# Shaping a minibinder against a bacterial AIG2-like protein

The target was a bacterial gamma-glutamylcyclotransferase AIG2-like domain-containing protein.

Target sequence: MQHYLFVYGTLRQNANHPMHQLLAEHSCFGAMARYQARLYQVDYYPGAVPSNNSADQVVGELYQLIQPELLLPALDNYEECSPQFAQPHEYRREQQSVMLENGNSVVAWVYVYNRSTKGLTLIQSGDFLADKIAQ

Starting binder sequence: MSEEERRRERERRLLAIARRHGVEDPDEVVREALARRRSLDPSRSISSKDLYAVIAALEKRGEPIVLTEEERRFLIAIAKNN

All structures and outcomes here were computed predictions; no binding was measured.

## The binder's third helix and the loops

The first step made the binder replacements A57G and L67K, and predicted affinity came out far behind the starting baseline. A57, in helix 3, had no steady target contact, and loop residue L67 only grazed target P18. The variant could not be placed confidently on the target. Glycine may have destabilized the helix, but the contacts did not explain the loss.

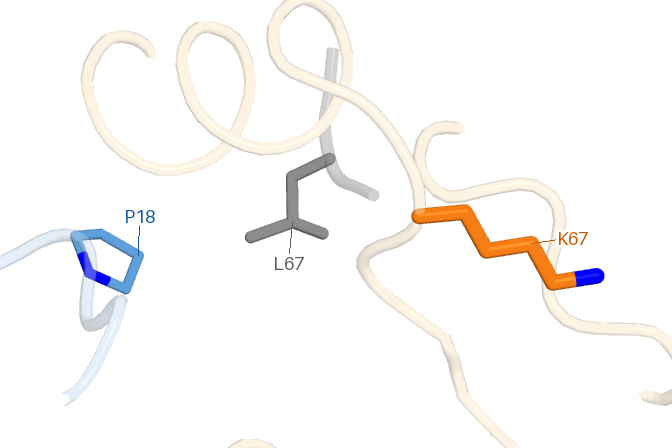
L67K near target P18, overlaid on the earlier pose, with the old side chain gray, the new one orange and the target blue. These views use one predicted model apiece and draw its polar contacts as dashes; the description keeps to bonds found in a majority of the models.

With S47T and N82P, predicted affinity increased. Threonine kept the loop serine's hydrogen bond and packing with target E80. At the binder's C-terminus, proline still lay against target N77, although a backbone hydrogen bond to target Q84 disappeared. Both new residues restrict backbone motion, which may have helped, but neither was tested alone. The pair entered the baseline.

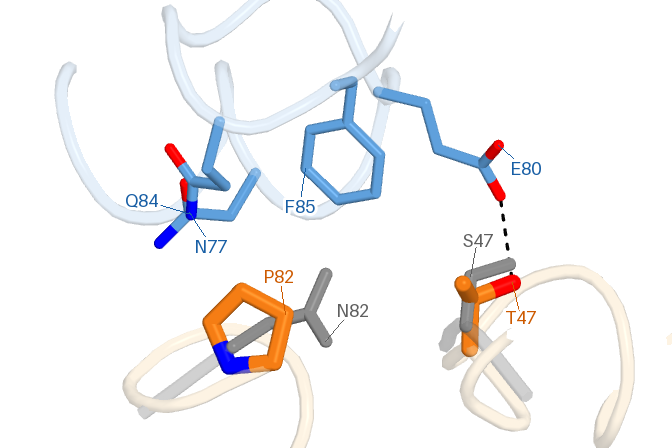
S47T and N82P with target N77, E80, Q84 and F85.

For A53S, the prediction amounted to a neutral change. This helix 3 position still rested on target Y44, and the new hydroxyl formed a hydrogen bond to target D43. Such a bond may only repay the cost of stripping water from its partners. Alanine was retained.

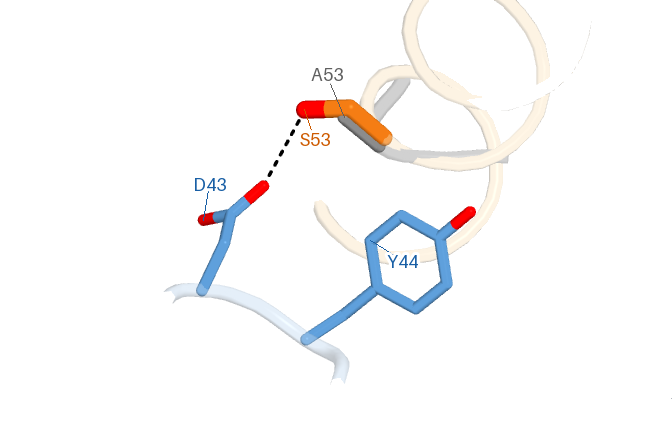
A53S beside target D43 and Y44.

The short version for S48V was much better predicted binding. Both side chains, early in helix 3, packed against target Y78, but valine offered the ring a larger nonpolar surface, a plausible source of the gain. Elsewhere, binder Y52 gained a hydrogen bond to the backbone of target N16, R73 a salt bridge to target E25, and L75 contact with target P18. Salt bridges from binder R44 to target E80 and from K49 to target E90 were lost. V48 was carried forward.

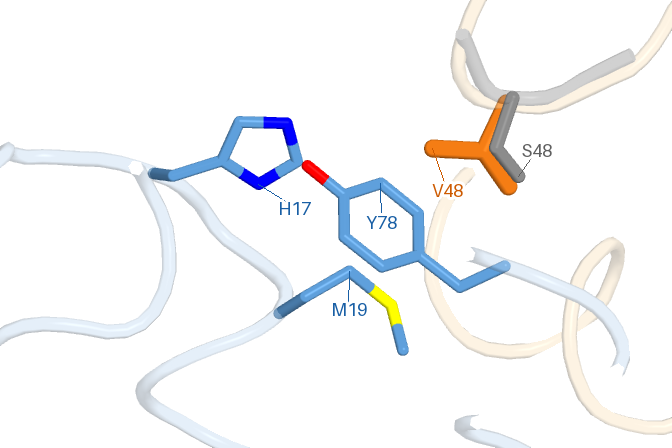
S48V with target H17, M19 and Y78.

## Around the target's tyrosines and N77

The A53W and K80Y variant looked like a move backward in the prediction and was dropped. Tryptophan spread across target D43 as well as Y44. In helix 4, where lysine had made only glancing contacts, tyrosine packed against target L22 and A74 and hydrogen-bonded to target H26. However, binder R37 lost its salt bridge to target D43, perhaps crowded out by the tryptophan. A broader contact surface did not make a better design.

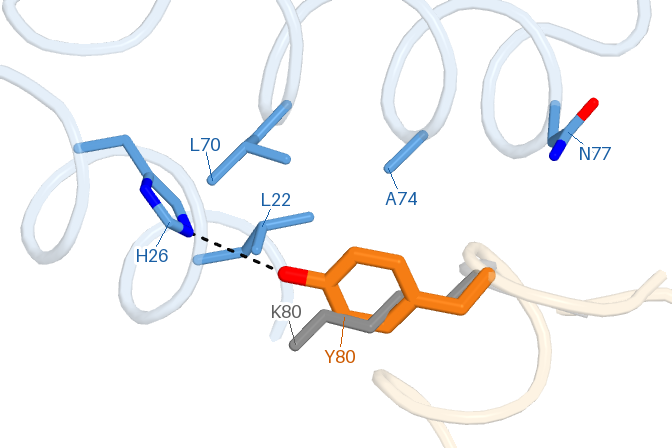
K80Y among target L22, H26, L70, A74 and N77.

The next change was V48F with P82N, and the modelled hold on the target became looser. Phenylalanine reached beyond target Y78 to H17 and M19, while the restored asparagine hydrogen-bonded to the backbone of target N77 and touched target F85. Binder Y52 and A79 lost their hydrogen bonds to the target. The ring may have been too large, or the proline may have been missed; the baseline kept both V48 and P82.

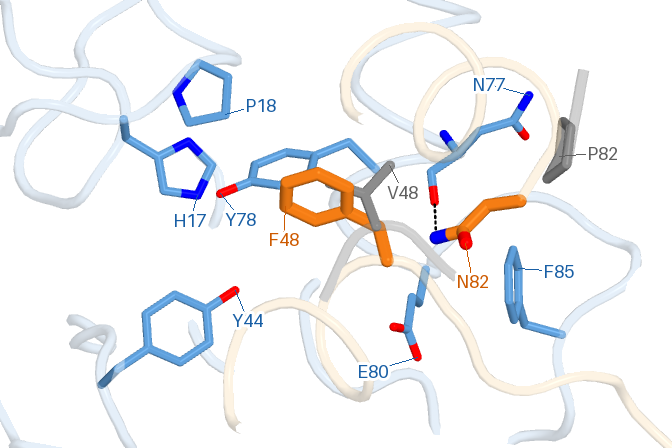
V48F and P82N with target residues including H17, N77, Y78 and F85.

Set against the baseline, the K49W and A79F variant came out far behind in predicted affinity. Binder K49, in helix 3, had lain against target Y45, Y78 and E79 and formed a salt bridge with that glutamate. Binder A79, in helix 4, had touched target M19 and made a backbone hydrogen bond to target N77. With large rings at both sites, no reliable binding arrangement emerged. Lost charge, crowding or both could have been responsible.

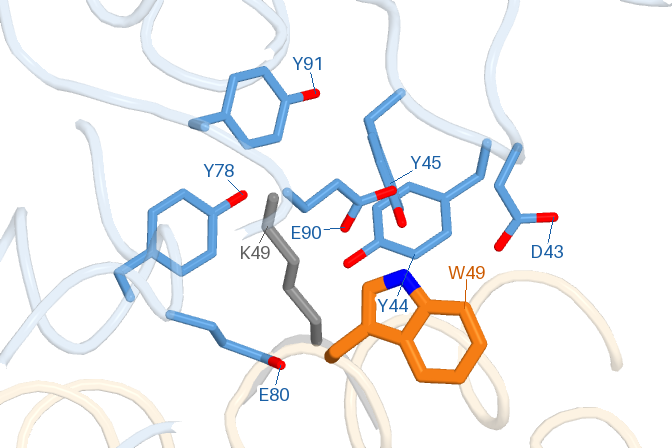
K49W overlaid on the earlier pose, near target Y44, Y45, Y78 and E80.

## Helix 4 and its neighbors

With T47Q and I76V, predicted affinity was maintained, and the baseline stood. Glutamine kept the loop's packing against target E80 and F85 but lost the hydrogen bond to E80, while binder R44 regained its salt bridge there. In helix 4, the shorter valine touched target P18 and L22 but no longer Q21. These losses were apparently either minor or offset.

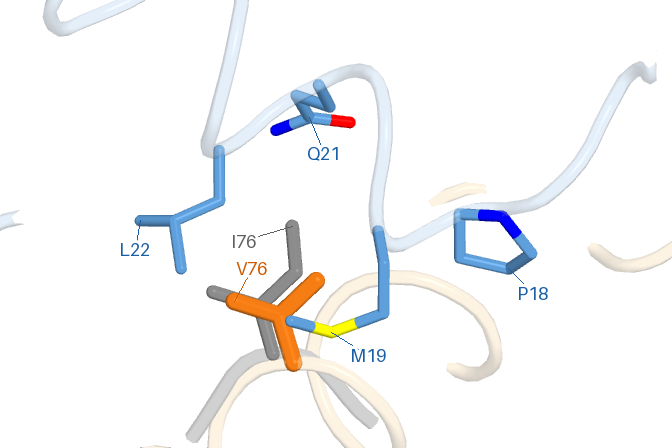
I76V facing target P18, M19, Q21 and L22.

S45G with A79L amounted to a large predicted setback. Binder loop position 45 had no lasting target contact before or after. Leucine kept alanine's contacts and added packing against target N77 and Y78, but binder R72 left target P18, and R37 switched from target D43 to E90. Such distant changes suggested that bulk at position 79 had nudged the binder out of place, although added flexibility from glycine could not be excluded.

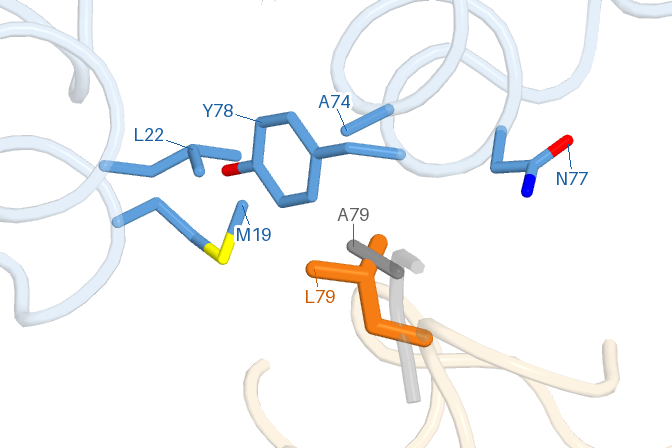
A79L among target M19, L22, A74, N77 and Y78.

For Y52Q and R73F, the short version was much worse expected binding. The helix 3 tyrosine had contacted target H17, P18 and Y44 and hydrogen-bonded to the backbone of target N16. Glutamine gained a hydrogen bond to target H17 but gave up N16 and P18. In helix 4, phenylalanine forfeited the salt bridge to target E25 and scarcely reached target Q21. That bridge and the N16 bond had also vanished in the neutral T47Q and I76V step, making the missing tyrosine ring the stronger suspect.

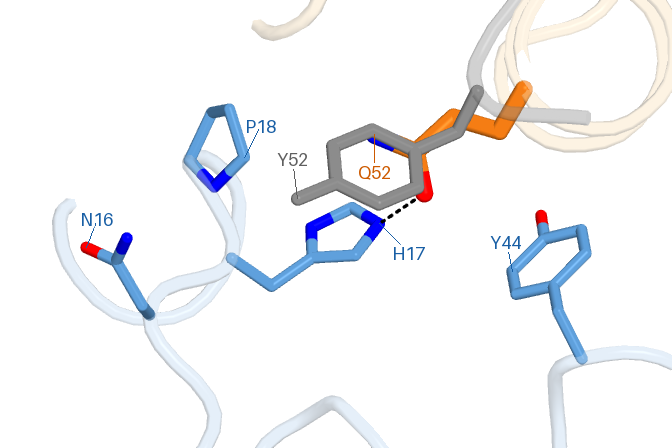
Y52Q with target N16, H17, P18 and Y44.

The E69Q variant looked like a wash in the prediction and was not kept. The helix 4 glutamate had hydrogen-bonded to target Q21, whereas glutamine only brushed it. That bond seemed to contribute little.

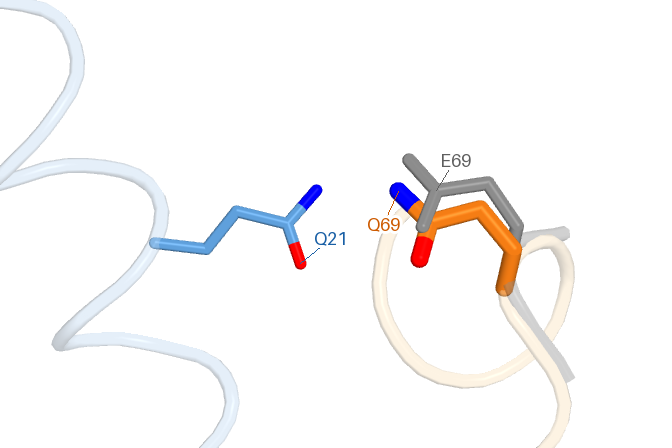
E69Q beside target Q21.

When the change was A79Y with K80L, the modelled hold became much looser. Tyrosine still touched target M19 but lost the backbone hydrogen bond to target N77, and leucine made no steady contact where lysine had skimmed the surface. The binder shifted, and again its R72 left target P18 and its R37 traded target D43 for E90. The resemblance to the A79L variant strengthened the inference that position 79 had little spare room.

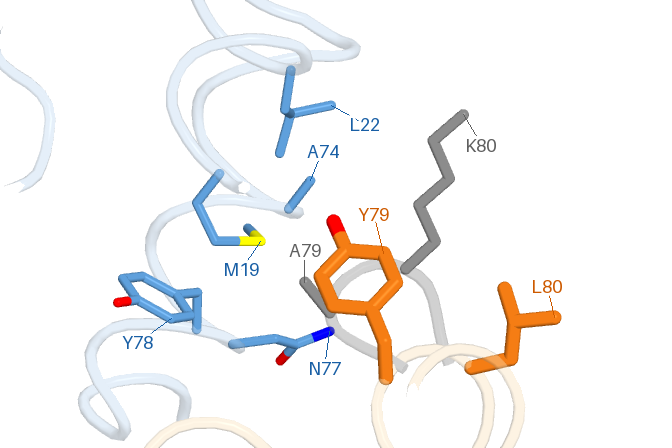
A79Y and K80L with target M19, L22, A74, N77 and Y78.

## The target's acidic and aromatic patch

The predicted affinity of the T47K and K49F variant fell far behind the baseline, and its placement on the target was uncertain. The replacements removed the binder hydroxyl that had bonded to target E80 and the charge that had paired with target E79. Net charge was unchanged, suggesting that a lysine nearby could not stand in for one at position 49.

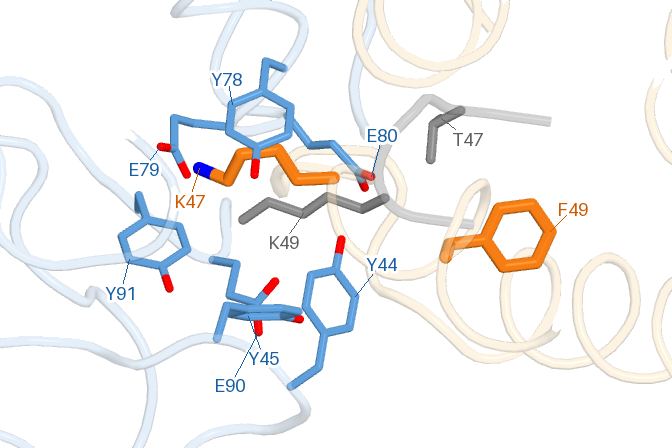
T47K and K49F overlaid on the earlier pose, near target Y45, Y78, E79 and E80.

With R37Y and P82Y, computed affinity decreased. In helix 2, tyrosine hardly reached target D43, arginine's salt-bridge partner. The terminal tyrosine extended its packing from target N77 to Q84 and F85. That extra surface may have failed to repay the loss of the charge pair or of proline's rigidity, and neither replacement was kept.

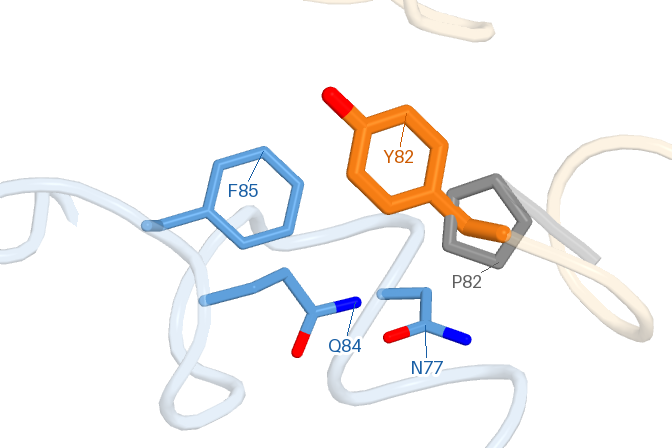
P82Y with target N77, Q84 and F85.

K49L, in summary, was a large predicted setback. Leucine still packed against target Y45 and Y78 and now touched target E80, but the contact and salt bridge with target E79 were gone. This step isolated position 49: nonpolar packing alone appeared insufficient. Lysine probably suited the site because its carbon chain could lie along the tyrosines while its charged tip met the glutamate.

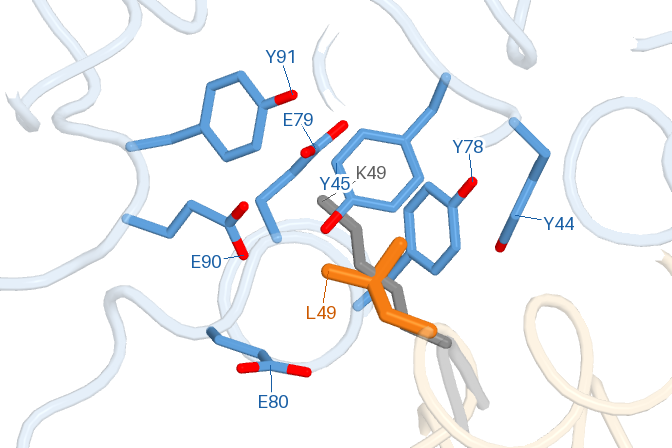
K49L among target residues including Y45, Y78, E79 and E80.

The short version for A56V and E63V was better predicted binding, and both joined the baseline. In helix 3, valine rested on target Y44 as alanine had, while loop position 63 had no steady target contact in either form. Binder R44 regained its salt bridge to target E80, and Y52 lost its bond to target N16. Fuller coverage of the Y44 ring was a plausible explanation, though the two replacements were never separated.

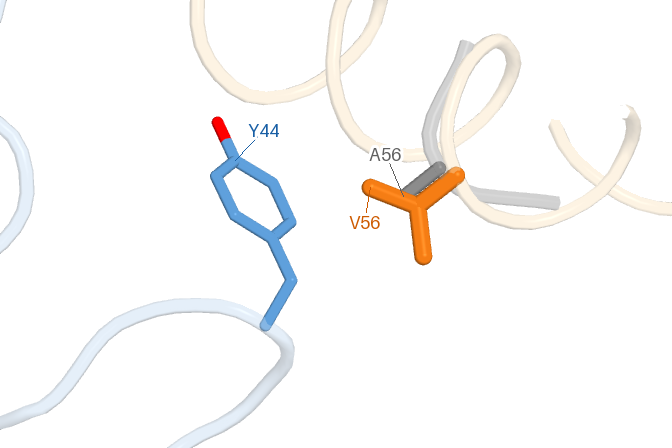
A56V against target Y44.

## The interface as a whole

The best design carried S47T, S48V, A56V, E63V and N82P. It had a confidently modelled interface and was predicted to bind far better than the start.

Final binder sequence: MSEEERRRERERRLLAIARRHGVEDPDEVVREALARRRSLDPSRSITVKDLYAVIVALEKRGVPIVLTEEERRFLIAIAKNP

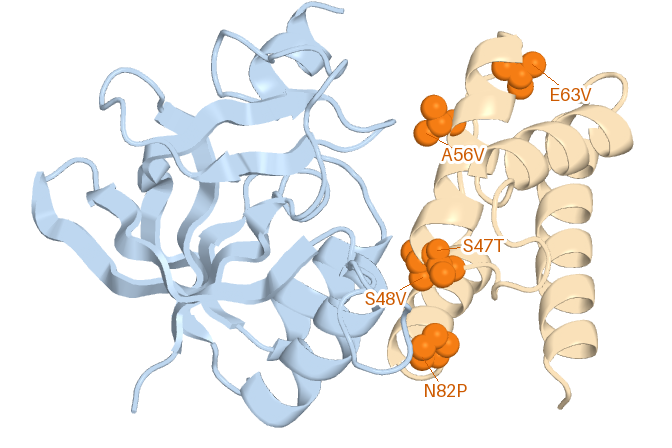
The final complex, with the target pale blue, the binder pale orange and side chains that differ from the start as orange spheres.

The predictions favored a binder whose helix 3 covered the target's tyrosines with compact nonpolar side chains: V48 on target Y78, and A53 and V56 on target Y44, with serine tolerated at 53. They favored lysine at 49 for target E79 and, on less direct evidence, an aromatic ring at 52 and arginine at 37 for target D43. Helix 4 lay across target P18, M19 and L22, with isoleucine or valine at binder position 76 and a small alanine at 79. T47 and P82 were favored as a pair, while the hydrogen bonds from binder E69 and Y52 appeared dispensable.

The predictions disfavored removing the charge at 49, and every variant that enlarged position 79 or introduced an aromatic ring or a glycine fared worse, although each of those carried two replacements. Modest nonpolar additions that preserved the existing fit did better than bulky ones that reached for more surface.